Side-chain recognition between a minibinder and a Chryseobacterium DUF7674 protein

A largely helical protein surface that mixes aromatic, aliphatic and charged groups poses a problem of compromise. A partner must cover the nonpolar parts closely while repaying any polar group that it deprives of water. Here the surface belonged to a DUF7674 domain-containing protein from Chryseobacterium, and the partner was a 91-residue minibinder. All structures and binding outcomes below were computed, and none came from an assay.

The target sequence, possibly a single domain of the protein, was: MNYVQAVQEIAKAAPEIHSELRKCSTQNAYELIRIFMVQIRKVAGENEPNLLLSYLKKMNKIYKNGDTTIRNALEHTFIYSLDNVATFCNEECKKVIFNTISLDLRQIYSRQIYTSGM

The starting binder was: SKEKRRFKRNVRRLRRYVRRATFSAFFGKDKKAKKALKRAIKILEKLSGKVDPKALEELKKAAKENKKEALQKAIKIAFLLVQKLEELAAQ

A model of the two together, with the target as the first chain:
Amino acid sequence: MNYVQAVQEIAKAAPEIHSELRKCSTQNAYELIRIFMVQIRKVAGENEPNLLLSYLKKMNKIYKNGDTTIRNALEHTFIYSLDNVATFCNEECKKVIFNTISLDLRQIYSRQIYTSGM
Amino acid sequence: SKEKRRFKRNVRRLRRYVRRATFSAFFGKDKKAKKALKRAIKILEKLSGKVDPKALEELKKAAKENKKEALQKAIKIAFLLVQKLEELAAQ
């Protein structure tokens, strides 16, 4: 899954951010993932667990099928900030976040919080 | 400068401990979460000249209580302090 395919996947899950996706710089995976993360933070803060679940499943798919650039953007933008999203939402959305992220993403998260030098 | 590099390193360590507290608390490991918060508080005390003293005192108070709600409050305060310190570090 390259940048263009990742844009298409995000647009399918979150059609309401289509205009923000169109403003994204060509081939800027970090900006792309940041835009989607802003929407994830919004629905978590609005206590919308069903939308949050669907967005997190999309992130799992993008990471699993993403190229190196997409996967790096997810690790350094989305996973790196995941606790911040979880801290400021209700208990139901916290459960959705930590129970929905894939094993791959959870392993990256664990590496980030327990490994020094990063 | 050496001082700026040390400041950035301490903010990174602080964020790591706050993230450990969040993860541990969610999975019911409250003792591990409190241990991580104690380490975060020690770093915040080293950075006290750049930290809101009322927020740090609220964090210390919440971290001492043995209630889930207090633990969650402490983690929220700690993240807000990390966010402000990261802004200063980025300048």

The starting design could not be placed reliably on the target. Each trial made one substitution in the binder and was compared with the running best, initially this design.

With p.Arg19Lys, in the first helix, the binder was predicted to bind worse. Lysine kept the positive charge but gave up arginine's broad hydrogen-bonding guanidinium group. Neither version had a dependable pose, so no contact could be blamed, and arginine stayed.

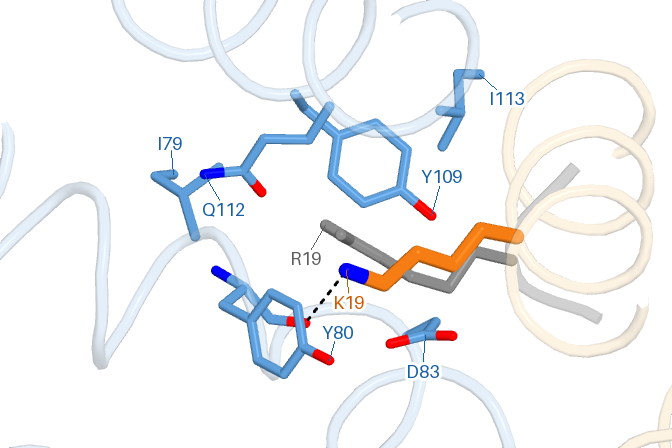
Close-up of p.Arg19Lys with target Ile79, Tyr80, Asp83, Tyr109, Gln112 and Ile113, showing the old side chain in gray, the new in orange and the target's residues in blue. Here and below, any dashes link polar atoms that lie close in one sampled model; only those that persist from model to model count as bonds in the text.

With p.Arg19Leu, the binder likely ranked below the running best. Leucine removed the charge altogether, but the pose remained uncertain and offered no structural explanation. The substitution was dropped.

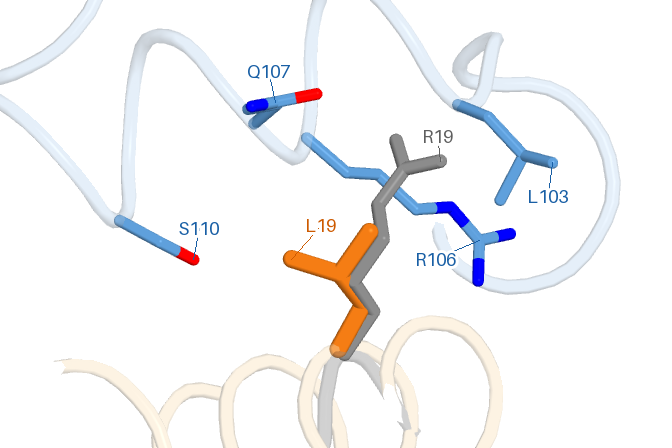
Close-up of p.Arg19Leu, the old binder laid onto the new pose, with target Leu103, Arg106, Gln107 and Ser110.

Tighter binding was computed for p.Phe27Tyr, farther along the same helix. A credible pose now emerged, in which the added hydroxyl allowed a hydrogen bond to target Arg106. That bond may have helped settle the binder's orientation, and the variant became the running best.

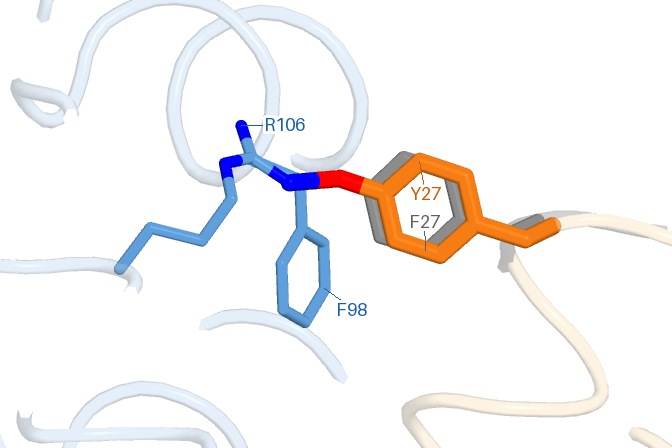
Close-up of p.Phe27Tyr with target Phe98 and Arg106.

The substitution p.Phe79Tyr, in the fourth helix, plausibly weakened binding in the model and was not kept. Phenylalanine had rested against target Asp83, Asn84, Thr87 and Phe88. Tyrosine held these contacts and added a hydrogen bond to Asp83, which perhaps did not repay the cost of fitting a longer, more polar side chain.

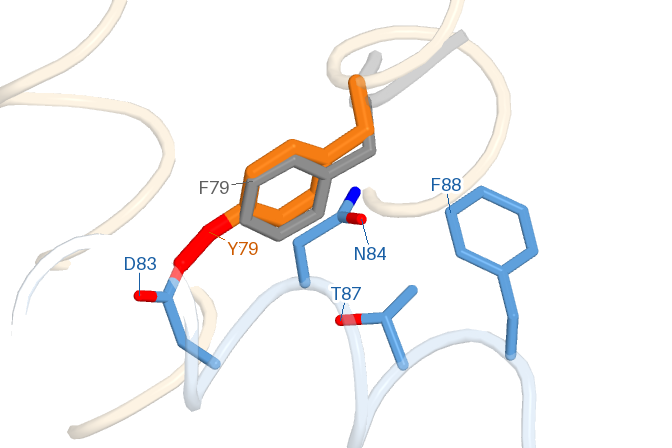
Close-up of p.Phe79Tyr with target Asp83, Asn84, Thr87 and Phe88.

With p.Phe23Glu, the predicted ranking fell far below the running best. The first-helix phenylalanine had lain against target Tyr109 and Ile113, whereas with glutamate the pose became unreliable. A short, negatively charged side chain was probably a poor cover for this nonpolar patch, and phenylalanine stayed.

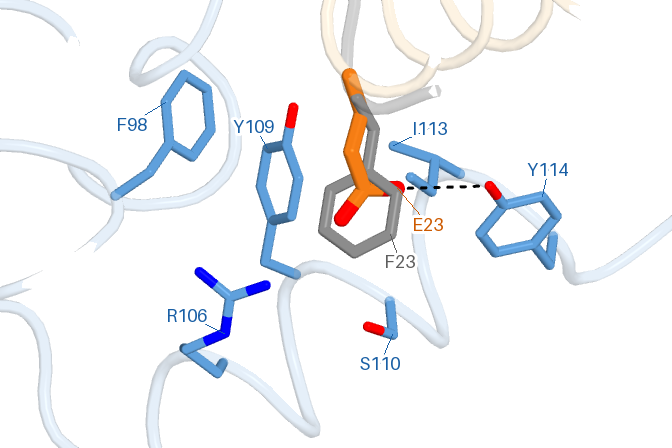
Close-up of p.Phe23Glu with target Phe98, Arg106, Tyr109, Ser110, Ile113 and Tyr114.

For p.Arg15Tyr, also in the first helix, the computation gave tighter binding. Both residues lay against target Tyr80 and hydrogen-bonded to its backbone. The contacts alone thus did not explain the gain, although a rigid ring might make them with less loss of freedom than a flexible arginine. Tyr15 joined Tyr27 in the running best.

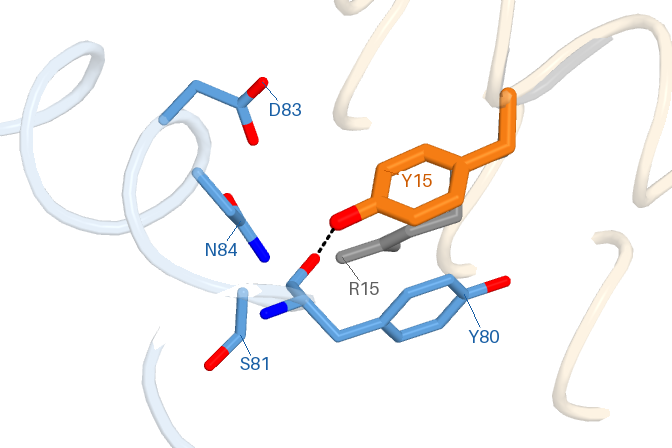
Close-up of p.Arg15Tyr with target Tyr80, Ser81, Asp83 and Asn84.

With p.Arg16Lys in place at the next position, predicted binding was about the same. Lysine preserved the charge and the contact with target Ile113, and added a hydrogen bond to the backbone of Thr115 in a target loop. Such a bond may merely have replaced one to water. Arginine was retained.

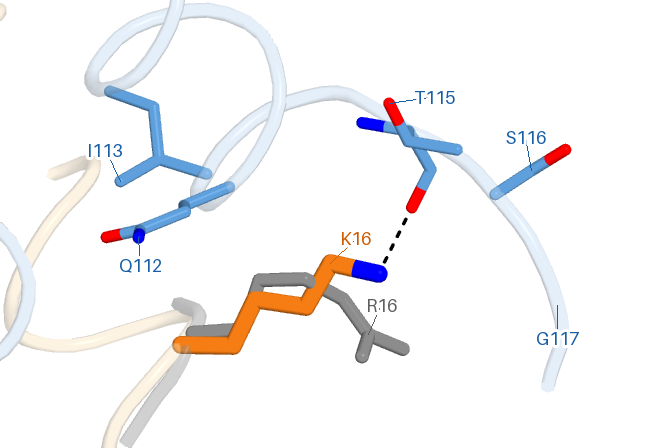
Close-up of p.Arg16Lys with target Gln112, Ile113, Thr115, Ser116 and Gly117.

With p.Arg20Ile, one helical turn along, the binder likely ranked far below the running best. Arginine had stretched across target Ile113 and Tyr114 and hydrogen-bonded to the Ile113 backbone. Isoleucine left no trustworthy pose, possibly because its short, branched side chain lacked the reach, and it was discarded.

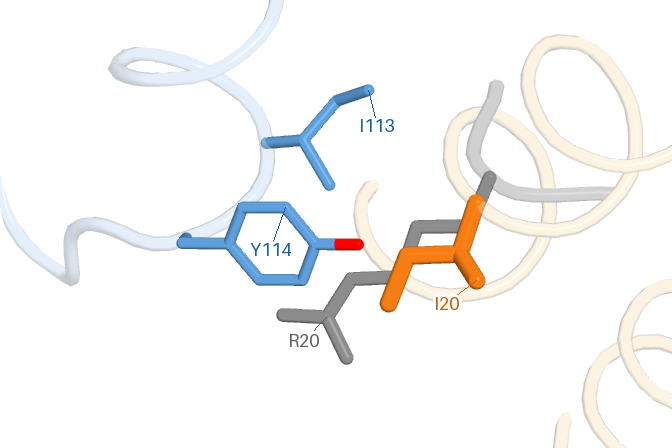
Close-up of p.Arg20Ile with target Ile113 and Tyr114.

Weaker binding was computed for p.Phe79Trp. The indole kept phenylalanine's contacts with target Asp83, Asn84, Thr87 and Phe88 and gained a hydrogen bond to Thr87. As with tyrosine, a larger ring and an extra bond brought no benefit, which suggested limited room. The running best was unchanged.

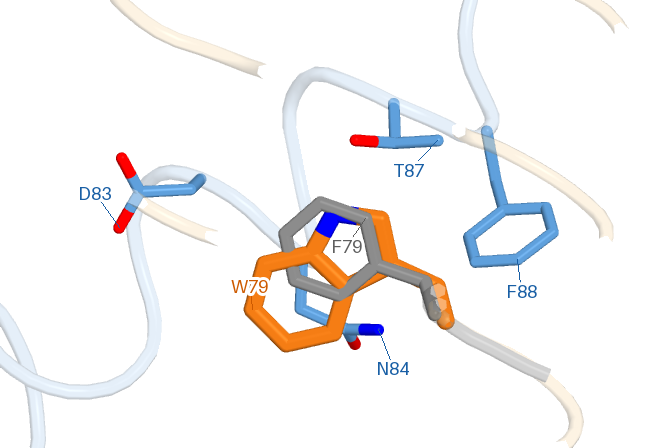
Close-up of p.Phe79Trp with target Asp83, Asn84, Thr87 and Phe88.

The binder carrying p.Tyr15Ile was predicted to bind far worse. Tyrosine had lain against target Tyr80 and bonded to its backbone, whereas isoleucine only grazed that residue and had no side-chain donor. The loss of both interactions probably accounted for the fall, and tyrosine stayed.

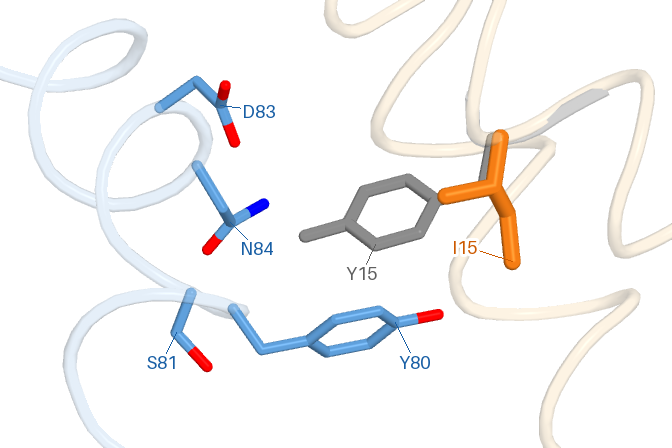
Close-up of p.Tyr15Ile with target Tyr80, Ser81, Asp83 and Asn84.

With p.Phe79Met, the predicted ranking rose far above the running best. Methionine met the same target residues as phenylalanine, Asp83, Asn84, Thr87 and Phe88, so no new partner explained the gain. Its slender, flexible thioether chain may have followed this surface better than any of the rigid rings. Met79 was carried forward with Tyr15 and Tyr27.

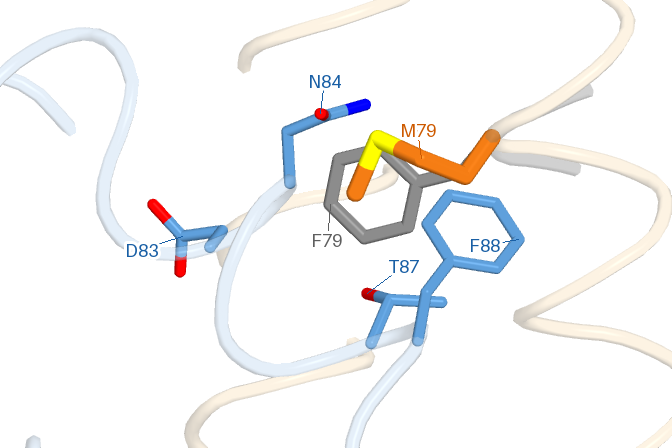
Close-up of p.Phe79Met with target Asp83, Asn84, Thr87 and Phe88.

The computation for p.Phe23Trp indicated weaker binding. In the running best, phenylalanine now touched target Phe98 as well as Tyr109 and Ile113, and tryptophan touched the same residues. The contacts did not reveal the cause, though the wider ring may have fitted less comfortably. It was not adopted.

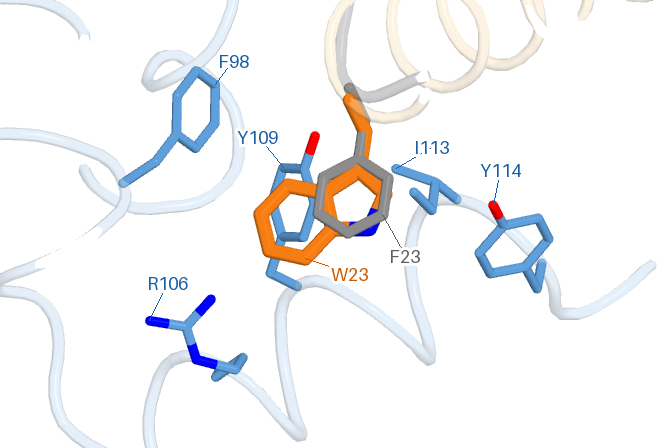
Close-up of p.Phe23Trp with target Phe98, Arg106, Tyr109, Ile113 and Tyr114.

With p.Leu80Trp in the fourth helix, the binder was expected to bind about as well as before. Leucine had rested on target Phe88, which the larger tryptophan only brushed. This contact therefore seemed to contribute little, and leucine remained.

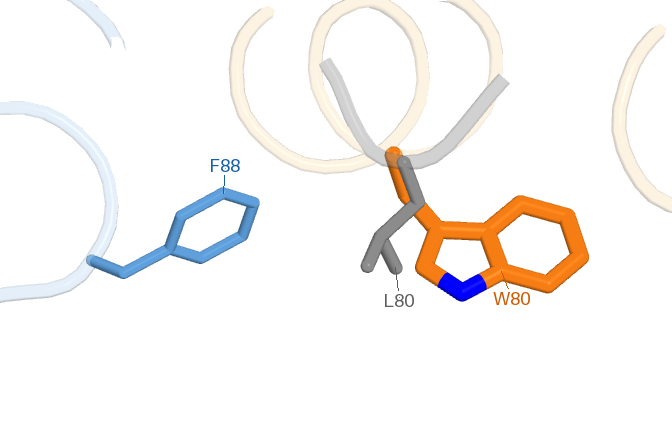
Close-up of p.Leu80Trp with target Phe88.

With p.Arg12Phe in the first helix, the binder likely ranked alongside the running best. Arginine had scarcely reached target Tyr80, while phenylalanine settled against both Tyr80 and the terminal Met118. Extra nonpolar contact at this apparent edge of the interface seemed to be worth little, and Arg12 stayed.

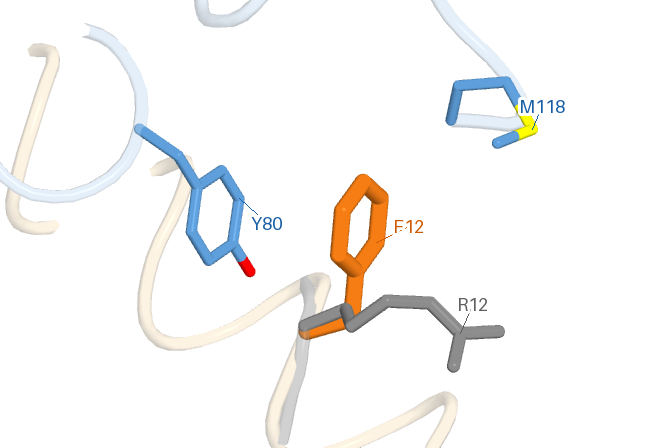
Close-up of p.Arg12Phe with target Tyr80 and Met118.

Essentially unaltered binding was computed for p.Phe23Arg. Arginine lost the contact with target Phe98 but kept Tyr109 and Ile113, and it also lay against Tyr114 and hydrogen-bonded to it. Unlike glutamate, it could presumably cover the patch with a long aliphatic stem while its charged tip found a partner. Phenylalanine was kept.

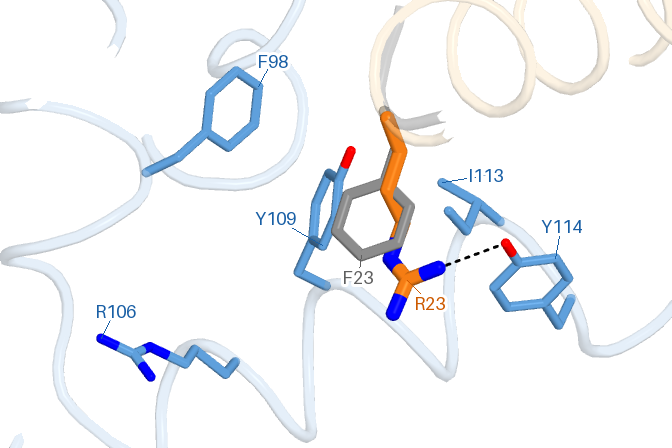
Close-up of p.Phe23Arg with target Phe98, Arg106, Tyr109, Ile113 and Tyr114.

The substitution p.Arg20Phe plausibly left modelled binding about the same and was not adopted. Phenylalanine stayed against target Tyr114 but gave up both the contact and the backbone hydrogen bond with Ile113. Elsewhere, binder Lys76 lost touch with target Phe88. Set beside isoleucine, this suggested that a long or flat side chain reaching Tyr114 mattered more than the bond.

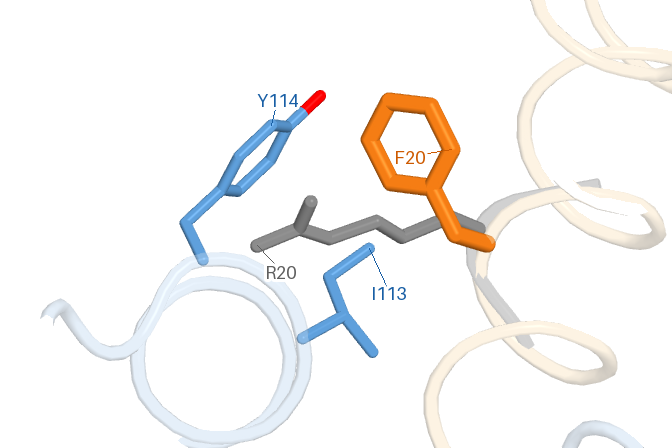
Close-up of p.Arg20Phe with target Ile113 and Tyr114.

With p.Tyr15Trp, the predicted ranking dropped far below the running best. Like tyrosine, tryptophan lay against target Tyr80 and bonded to its backbone, and it also reached Asn84. These contacts did not explain so large a loss, although the bulkier ring may have made them only under strain. Tyrosine was retained.

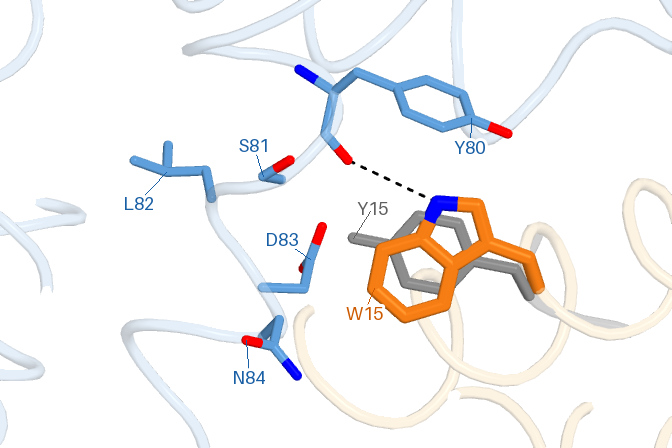
Close-up of p.Tyr15Trp with target Tyr80, Ser81, Leu82, Asp83 and Asn84.

For p.Phe26Glu, in the first helix, the computation gave weaker binding. Phenylalanine had lain against target Lys94, Lys95 and Phe98. Glutamate lost the Lys95 contact and brought its negative charge close to target Glu91. Repulsion and poorer nonpolar cover probably outweighed any attraction to the lysines, and Phe26 stayed.

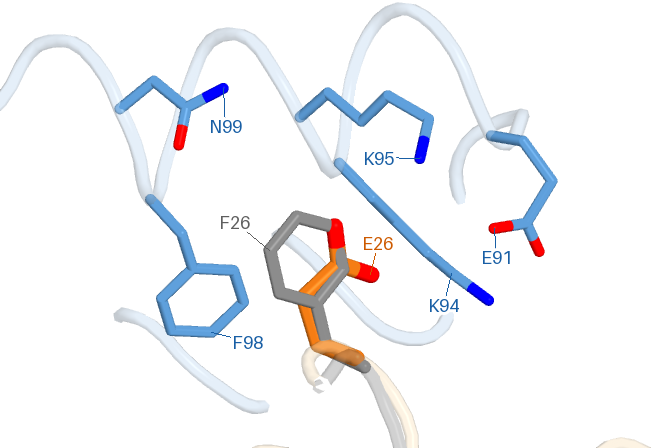
Close-up of p.Phe26Glu with target Glu91, Lys94, Lys95, Phe98 and Asn99.

The best design overall combined p.Arg15Tyr, p.Phe27Tyr and p.Phe79Met. It was predicted to bind far better than the start, with a confidently modelled interface.

Its sequence was: SKEKRRFKRNVRRLYRYVRRATFSAFYGKDKKAKKALKRAIKILEKLSGKVDPKALEELKKAAKENKKEALQKAIKIAMLLVQKLEELAAQ

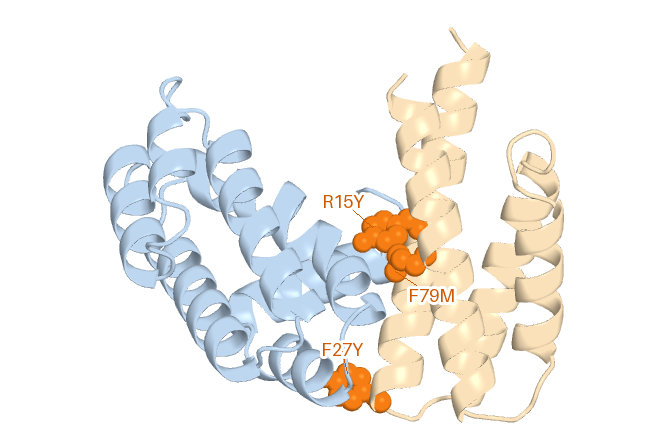
The whole final complex, with the target in pale blue, the binder in pale orange and the side chains that differ from the start as orange spheres.

The predictions favored a binder whose first helix carried most of the interface. They preferred tyrosine at position 15, against target Tyr80 and its backbone, and at 27, bonded to target Arg106. Arginine was favored at 19, where in the final model it formed a salt bridge with target Asp83, hydrogen-bonded to Gln112 and the Ile79 backbone, and lay against Tyr80, Tyr109 and Ile113. Arginine or phenylalanine served at 20, beside target Tyr114, and at 23, over target Tyr109 and Ile113. Phenylalanine suited 26, against target Phe98 and the neighboring lysines.

On the fourth helix, the predictions favored flexible methionine over aromatic rings at 79, facing target Asp83, Asn84, Thr87 and Phe88. Binder Thr22, Gln72 and Lys76 also made contacts but were never varied, while positions 12, 16 and 80 tolerated the replacements tried. The models disfavored glutamate at 23 and 26, isoleucine at 15 and 20, lysine or leucine at 19, and tryptophan at 15, 23 and 79. Overall, they appeared to reward a side chain of the proper reach and shape more consistently than added bulk or an extra hydrogen bond.